# Redesigning a nanobody against a cytochrome b5 heme-binding domain protein

The target was a cytochrome b5 heme-binding domain-containing protein from Eutetramitia.

Target sequence: MEQQQATDLSNQPIPDVYFTMEDLAQHKGENDLPIWIGCNGLIFQVSEEKREMYAPGAGYSVFAGTDATRALAKSSLNAEDLQPYGSLEGLTEKELKTLKQWEDFYKKRYVIVGKIKL

Starting nanobody, numbered sequentially: QVQLVESGGGLVQAGGSLKVSCAASGRKFLFSSVAWFRQAPGKEREFVSGITFLGEIEYADSVKGRFTISRDNTKNTVSLQMDSLKPEDTAVYYCAAPSGLSDDLGSPRSASYWGQGTQVTVSS

Predicted starting complex, target first:
């Protein structure tokens, strides 16, 4: 039986393409569209094998189709922690370290589709 | 703070099977990666298997093909199904978790939280 091969995407290019928050909101996985997650200025496309974790009603659904920077930094599933979108203001050193860990975790696993235009 | 509690240990004959479980109490299980370590008398703790919060799995070479790790996000548990057990698998089995999003689940120094352990004894 052939084992699934892990692909490390850490060295992937970062496209110089910008998407708005409205564009992100179109990528919650509706109509078979990809699921996008905003993190620290970058937009990641969730891989097909992990899609179900971010689908409506799933544990990470709060991160789908939005700028999740602050919620990720805070390790929070509360939608109120998403705002203000993209801002690092008031984050502690520990929260900034957590955000960097999420960014690195996503860079290794998900394709970067562009950057967030705020 | 996260509390980890192991269960399911016991005595089993060589060639048999046993399932140990790790229950996580505390709020952020969906952000928790969990690893199993074991410690035989007179030895250091060694990595057995780990599973990230995204479900990515790693096994030590000595257990690959015999042990299966899984996580259940609805019950907040991580389980280790141990098949084809050998006397050298005898140990106290600990579940452990890092405080952050570590990709290095194989190092006991990366773990910040430890359970109290469950004894697994494999007789010949």
């Amino acid at each position: 039986m052939e084992q699934q091969q892990a692909t490390d995407l850490s060295n992937q290019p970062i496209p110089d393409v910008y998407f708005t928050m409205e564009d992100l909101a179109q990528h919650k996985g509706e109509n078979d569209l990809p699921i996008w997650i905003g993190c620290n200025g970058l937009i990641f496309q969730v891989s097909e094998e992990k899609r179900e974790m971010y689908a409506p009603g799933a544990g990470y659904s709060v991160f789908a189709g939005t700028d999740a920077t602050r919620a990720l930094a805070k390790s929070s599933l509360n939608a109120e922690d998403l705002q203000p979108y993209g801002s690092l203001e008031g984050l502690t050193e520990k929260e900034l370290k957590t955000l960097k860990q999420w960014e690195d975790f996503y860079k290794k696993r998900y394709v970067i589709v562009g950057k967030i235009k705020l | 703070q996260v509390q980890l509690v192991e269960s399911g240990g016991g005595l089993v004959q060589a060639g048999g099977s046993l399932k140990v479980s790790c229950a996580a109490s505390g709020r952020k299980f969906l952000f928790s990666s969990v690893a199993w370590f074991r410690q035989a008398p007179g030895k250091e703790r060694e990595f057995v298997s780990g599973i990230t919060f995204l479900g990515e799995i790693e096994y030590a070479d000595s257990v690959k093909g015999r042990f299966t790790i899984s996580r259940d996000n609805t019950k907040n548990t991580v389980s280790l199904q141990m098949d084809s057990l050998k006397p050298e698998d005898t140990a106290v089995y600990y579940c452990a978790a890092p405080s952050g999003l570590s990709d290095d689940l194989g190092s006991p120094r990366s773990a910040s939280y430890w359970g109290q352990g469950t004894q697994v004894t494999v007789s010949s």

All structures and binding effects described here were computed, not measured.

## Round 1: Phe53Pro

In the binder's CDR2, Phe53 packed against the target's Trp102 and Phe105. Replacing it with proline gave higher predicted affinity, and the variant became the template for further substitutions.

Pro53 still touched Trp102 and gained a backbone hydrogen bond to the target's Tyr60, while the binder's Leu101 reached target Phe105. The compact, rigid ring may have helped the loop settle against these aromatics.

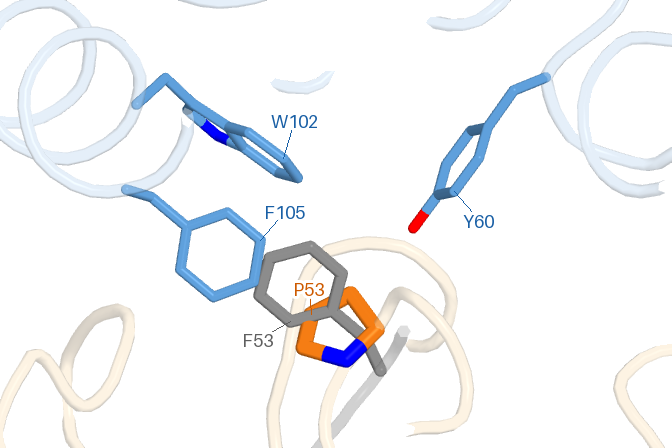
Phe53Pro, with the old side chain in gray, the new one in orange, and target Tyr60, Trp102 and Phe105 in blue. Dashes in these pictures mark polar contacts in a single prediction; only those that persist from model to model count as bonds in the text.

## Round 2: Leu30Ala, Phe31Tyr and Glu58Ser

In CDR1, Leu30 touched target Leu77 and hydrogen-bonded to Tyr60 through its own backbone. Phe31 nestled among target Phe63, Ser75, Ser76, Leu77 and Trp102, while CDR2's Glu58 had no lasting contact. Predicted affinity was lower, so the template stayed.

Ala30 kept the hydrogen bond but lost Leu77. Tyr31 bonded to the target backbone but lost Phe63, and Ser58 only grazed the target's N-terminus. The new polar contacts may not have repaid the lost hydrophobic packing.

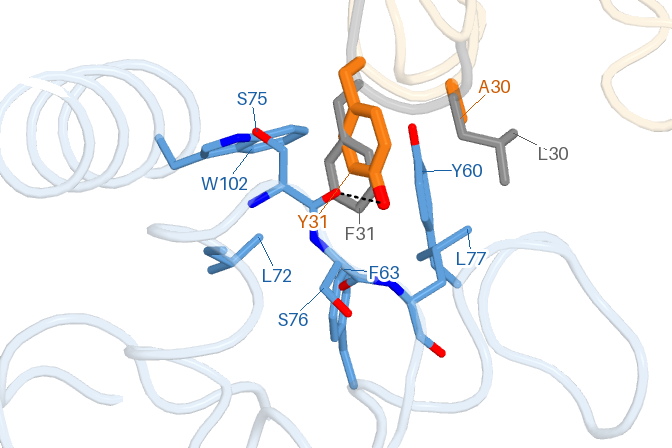
Phe31Tyr and Leu30Ala, with target Tyr60, Phe63, Ser75, Ser76, Leu77 and Trp102.

## Round 3: Lys28Pro, Ser99Leu and Leu105Phe

CDR1's Lys28 rested on target Ser75, whereas Ser99 and Leu105 in CDR3 made no consistent contact. The trio was carried forward with higher predicted affinity.

Leu99 brushed target Lys94, and neither of the other new residues engaged the target. Elsewhere, binder Leu30 picked up packing with target Tyr60, and Pro53 with target Phe105. The benefit may have come through loop shape, but no single substitution could be credited.

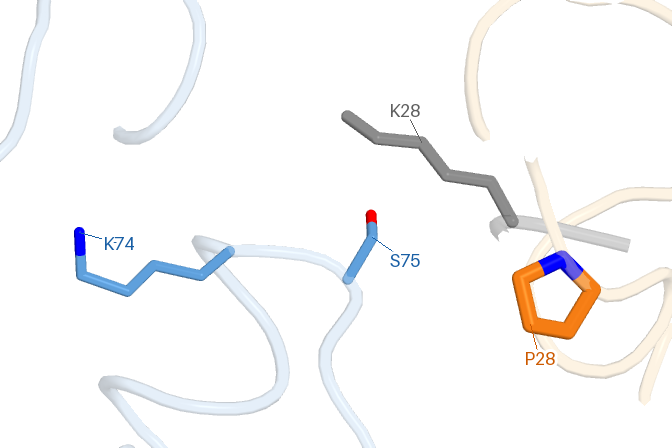
Lys28Pro, with target Lys74 and Ser75.

## Round 4: Glu56Ser, Leu99Phe and Gly100Arg

The binder's Glu56 formed a salt bridge with target Arg109, while Leu99 and Gly100 lightly touched target Lys94 and Gln101, respectively. Predicted affinity was much lower, and the variant was dropped.

No reliable binding arrangement emerged. Removing an acid and adding an arginine plausibly suited this lysine- and arginine-rich surface poorly.

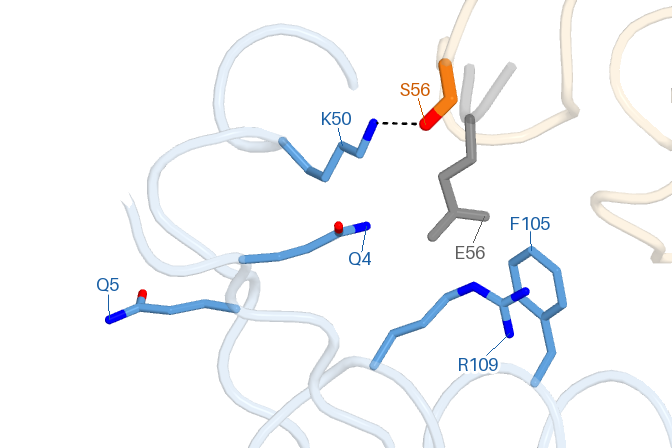
Glu56Ser, with target Lys50, Phe105 and Arg109.

## Round 5: Leu30Pro and Glu56Arg

Binder Leu30 lay against target Gly59 and Tyr60, with a backbone hydrogen bond to the latter, and Glu56 paired with target Arg109. This pair was discarded for far lower predicted affinity.

The complex could not be modelled with confidence. Either substitution could have been responsible: proline cannot donate a backbone hydrogen bond, and Arg56 would face a like charge.

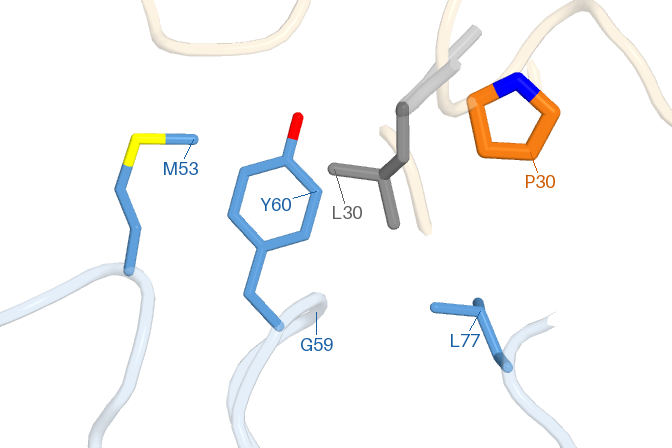
Leu30Pro superimposed on the template, with target Met53, Gly59, Tyr60 and Leu77.

## Round 6: Leu54Gln

CDR2's Leu54 sat among the target's Lys50, Met53, Tyr60, Phe105 and Tyr110, its backbone hydrogen-bonded to Lys50. With glutamine there, predicted affinity was much lower, and leucine stayed.

Gln54 made new hydrogen bonds to target Tyr54 and Tyr110 but lost Met53. Burying an amide in this largely hydrophobic pocket probably cost more than those bonds returned.

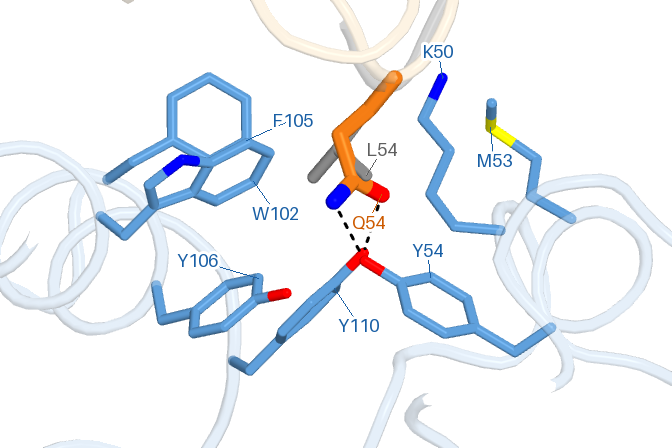
Leu54Gln, with target Lys50, Met53, Tyr54, Phe105 and Tyr110.

## Round 7: Gly100Tyr and Asp103Met

In CDR3, Gly100 skimmed target Gln101, and Asp103 formed salt bridges with target Lys108 and Arg109. The variant had lower predicted affinity and was set aside.

Tyr100 packed against Gln101, but Met103 made only glancing contact with Arg109. The missing charge pairs likely outweighed the added packing.

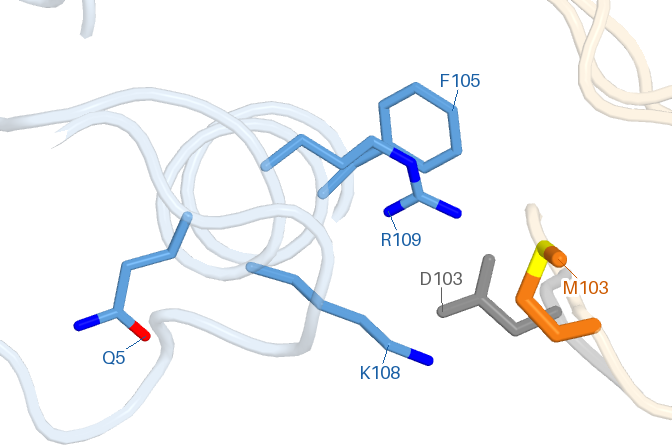
Asp103Met, with target Phe105, Lys108 and Arg109.

## Round 8: Asp103Asn

This substitution swapped the binder's partner for target Lys108 and Arg109 for a neutral residue of similar shape. Predicted affinity came out far lower, and Asp103 was retained.

Asn103 held no stable contact, and the nanobody shifted. Its Leu101 left the target's Gln101, Trp102 and Phe105, while its own Phe105 moved onto the first two. The negative charge appeared to anchor CDR3.

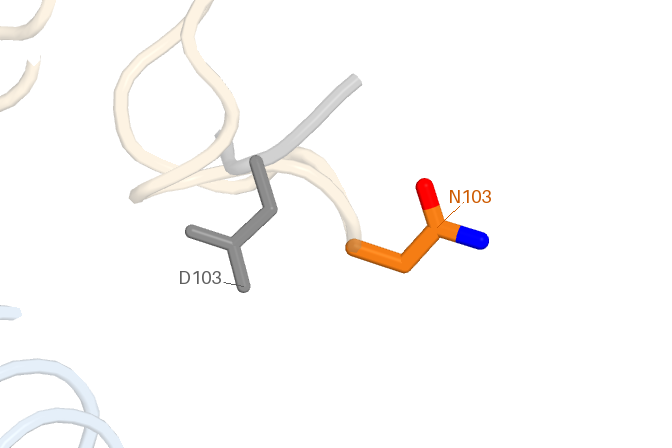
Asp103Asn with the two designs superimposed and no target residue close enough to draw.

## Round 9: Leu101Pro

The binder's Leu101 packed on the helix bearing target Gln101, Trp102 and Phe105, with a backbone hydrogen bond to Gln101. Proline brought higher predicted affinity and joined the template.

Pro101 kept the same packing partners, and neighboring Gly100 took over the hydrogen bond. Binder Arg27 also reached target Ser75. Proline may have stiffened CDR3 in a shape that already fitted.

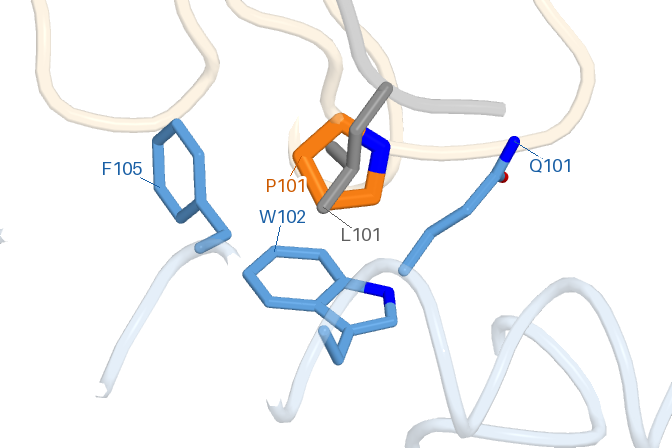
Leu101Pro, with target Gln101, Trp102 and Phe105.

## Round 10: Phe31Tyr

Tyrosine was now tried alone in place of binder Phe31, in the pocket lined by target Phe63, Ser75, Ser76, Leu77 and Trp102. Predicted affinity was lower, leaving the template unchanged.

Tyr31 preserved the packing and added a hydrogen bond to Ser76's backbone. The contacts did not explain the loss, though the hydroxyl may have been costly to bury.

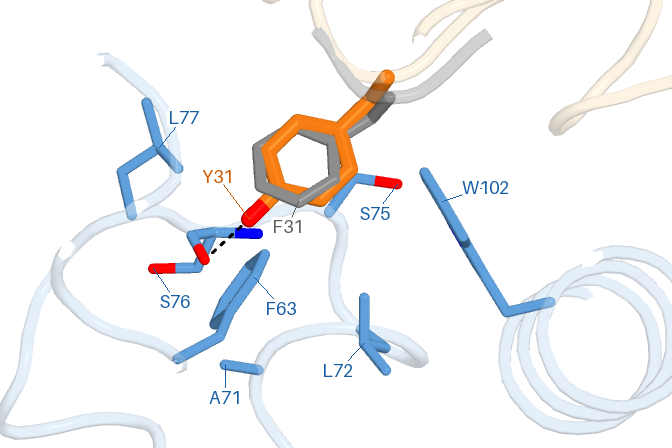
Phe31Tyr, with target Phe63, Ser75, Ser76, Leu77 and Trp102.

## Round 11: Arg27Ser and Pro101Tyr

Binder Arg27 touched target Ser75, and Pro101 lay against target Gln101, Trp102 and Phe105. Predicted affinity was about the same, and the template was kept.

The nanobody nevertheless moved. Ser27 lost contact, Tyr101 went to target Lys94 and Lys97, and Asp103 gave up its salt bridges. The binder's Phe105 settled on target Gln101 and Trp102, so an alternative arrangement may have offset the losses.

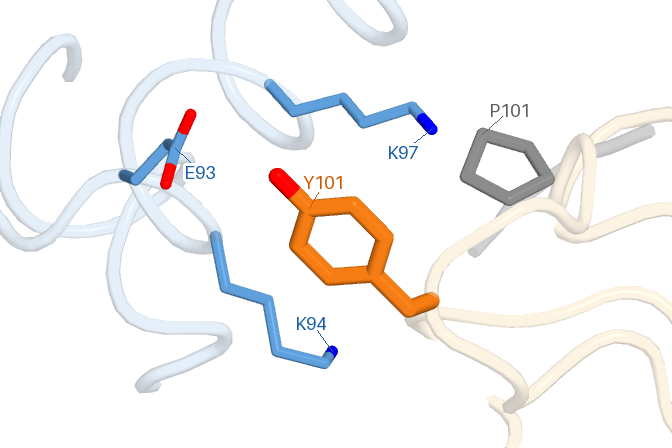
Pro101Tyr with the two designs superimposed, showing target Glu93, Lys94 and Lys97.

## Round 12: Leu30Ile and Ser112Asp

Binder Leu30 contacted target Gly59, Tyr60 and Leu77, while CDR3's Ser112 had no regular partner. With higher predicted affinity, this variant became the template.

Ile30 reproduced leucine's contacts, including the backbone hydrogen bond to Tyr60, and Asp112 formed a salt bridge with target Lys97. That charge pair was a plausible source of the gain, although neither substitution was tested alone.

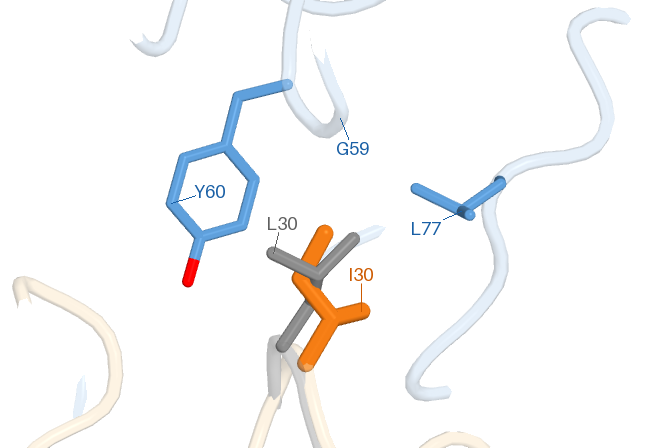
Leu30Ile, with target Gly59, Tyr60 and Leu77.

## Round 13: Thr52Met, Leu99Phe and Gly100Leu

In the binder, Thr52 touched target Phe105, Leu99 leaned on target Lys94 and Lys97, and Gly100 hydrogen-bonded to target Gln101. Predicted affinity hardly changed, so the substitutions were not adopted.

Met52 kept threonine's contact, and Leu100 packed on target Thr98 and Gln101. However, Phe99 left the lysines, and both Gly100's hydrogen bond and Asp112's salt bridge disappeared. Gains and losses seemed to cancel.

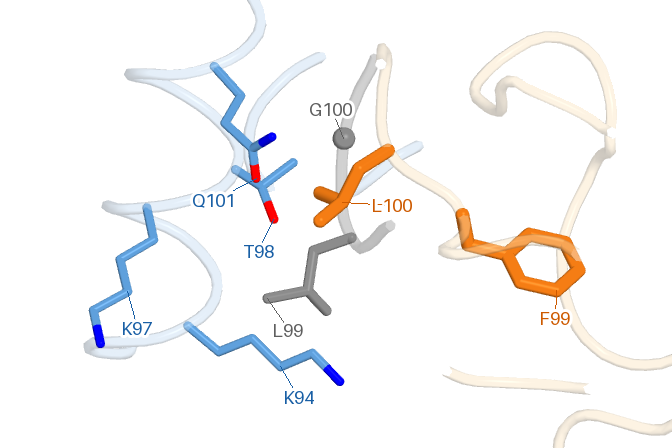
Gly100Leu and Leu99Phe, with target Lys94, Lys97, Thr98 and Gln101.

## Round 14: Phe31Leu and Gly100Ser

Binder Phe31 occupied the pocket by target Phe63 and Trp102, and Gly100's backbone bonded to target Gln101. Lower predicted affinity kept this pair out of the template.

Leu31 retained the pocket contacts and added target Tyr60, while Ser100 hydrogen-bonded to Gln101. But binder Leu99 and Asp112 both let go of target Lys97, which may have contributed to the decline.

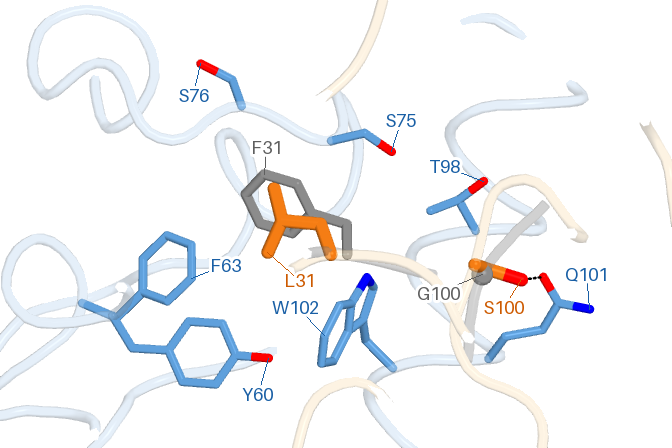
Phe31Leu and Gly100Ser, with target Tyr60, Phe63, Thr98, Gln101 and Trp102.

## Round 15: Phe31Leu, Gly100Ser and Ala111Tyr

The same two substitutions were combined with one at CDR3's Ala111, which had no persistent target contact. Predicted affinity roughly matched that of the template, which stayed in place.

Tyr111 also stayed clear of the target, and Asp112 now paired with target Lys94 in place of Lys97. As the only difference from round 14, Ala111Tyr apparently compensated indirectly, perhaps by enabling that salt bridge.

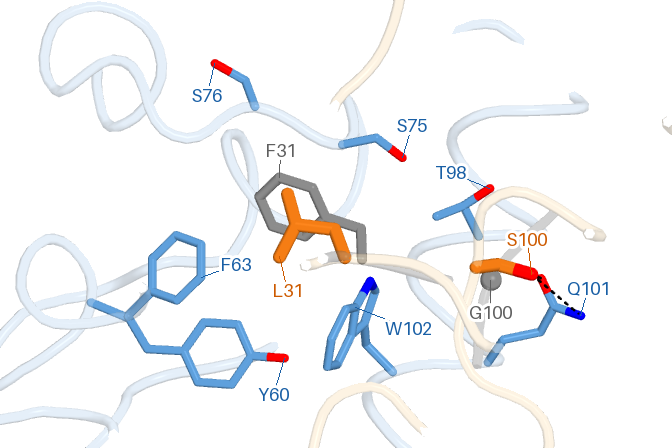
Phe31Leu and Gly100Ser, with target Tyr60, Phe63, Ser75, Ser76, Gln101 and Trp102.

## Round 16: Phe31Thr, Glu56Ala and Leu99Asp

These substitutions replaced the binder's pocket-filling Phe31, its Glu56 bridge to target Arg109, and Leu99, which lay along target Lys94 and Lys97. Predicted affinity was far lower, and none was kept.

The modelling found no convincing placement for the nanobody. Giving up hydrophobic packing and a salt bridge together was probably too much, though the blame could not be divided.

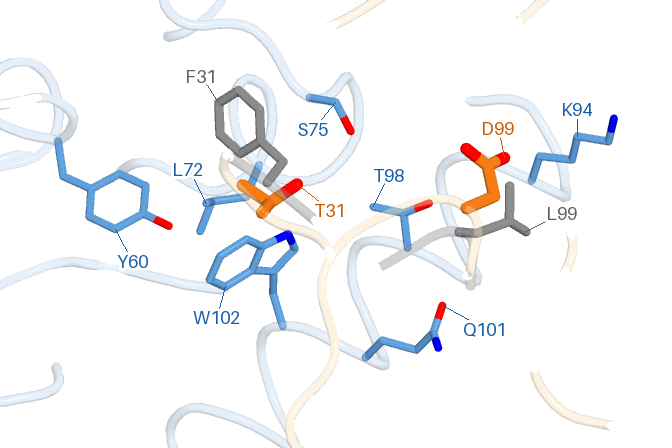
Phe31Thr and Leu99Asp superimposed on the template, with target Tyr60, Ser75, Lys94 and Trp102.

## Round 17: Pro101Arg and Asp103Asn

Binder Pro101 rested on target Gln101, Trp102 and Phe105, and Asp103 bridged to target Lys108 and Arg109. The variant was passed over, its predicted affinity much lower.

The nanobody shifted, leaving Arg101 just grazing target Lys97 and Asn103 without a partner. Asp103Asn alone had done similar damage in round 8, so the arginine's share was unclear.

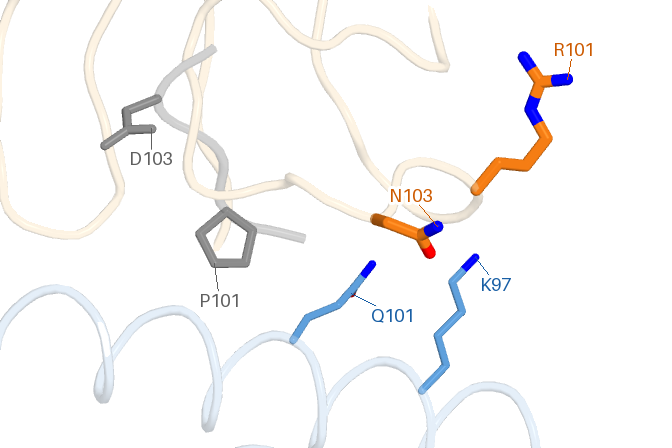
Pro101Arg and Asp103Asn with the two designs superimposed, showing target Lys97 and Gln101.

## Round 18: Phe31Trp

Tryptophan replaced binder Phe31 among target Phe63, Ser75, Ser76, Leu77 and Trp102. The result was much lower predicted affinity, and phenylalanine remained.

Trp31 kept those neighbors and hydrogen-bonded to Ser75's backbone, while binder Ile30 lost target Gly59. These small contact changes hardly explained the size of the drop, but the larger ring may have crowded the pocket.

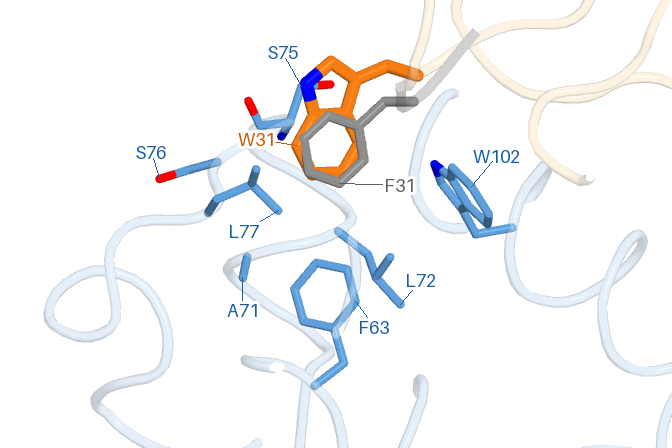
Phe31Trp, with target Phe63, Leu72, Ser75, Ser76, Leu77 and Trp102.

## The final design

The best design came from round 12 and carried Lys28Pro, Leu30Ile, Phe53Pro, Ser99Leu, Leu101Pro, Leu105Phe and Ser112Asp. Its interface was confidently modelled, and its predicted affinity was far higher than the starting nanobody's.

Final sequence: QVQLVESGGGLVQAGGSLKVSCAASGRPFIFSSVAWFRQAPGKEREFVSGITPLGEIEYADSVKGRFTISRDNTKNTVSLQMDSLKPEDTAVYYCAAPLGPSDDFGSPRSADYWGQGTQVTVSS

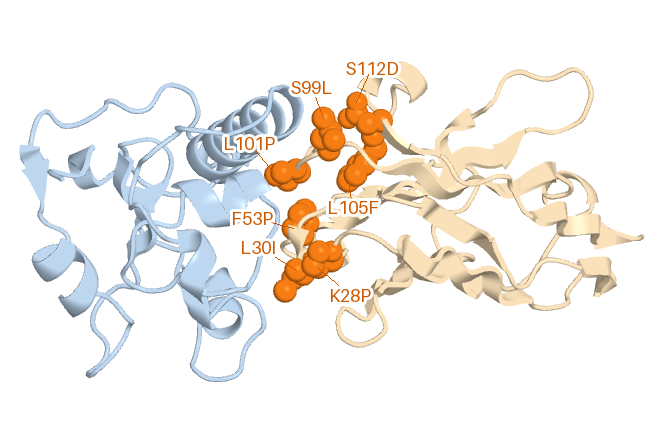
The final complex, with the target in pale blue, the binder in pale orange and the substituted side chains as orange spheres.

## What this target wants from a binder

The predictions favored a snug hydrophobic center. At binder position 31, phenylalanine suited the pocket by target Phe63 and Trp102 better than tyrosine or tryptophan, and leucine at 54 suited the pocket by target Met53 and Tyr60 better than glutamine. Isoleucine or leucine at 30 packed against target Tyr60 while keeping a backbone hydrogen bond to it. Prolines at 53 and 101 each improved predicted affinity beside target Trp102 and Phe105.

Around that center, the predictions favored acids facing the target's positive charges: Asp103 against Lys108 and Arg109, Glu56 against Arg109, and Asp112 against Lys97. The evidence was clearest for Asp103, since the other two changed only alongside other substitutions.

The moves to avoid, on these predictions, were neutralizing or reversing those acids, enlarging residue 31, and putting polar groups into the hydrophobic pockets, even where they made new hydrogen bonds.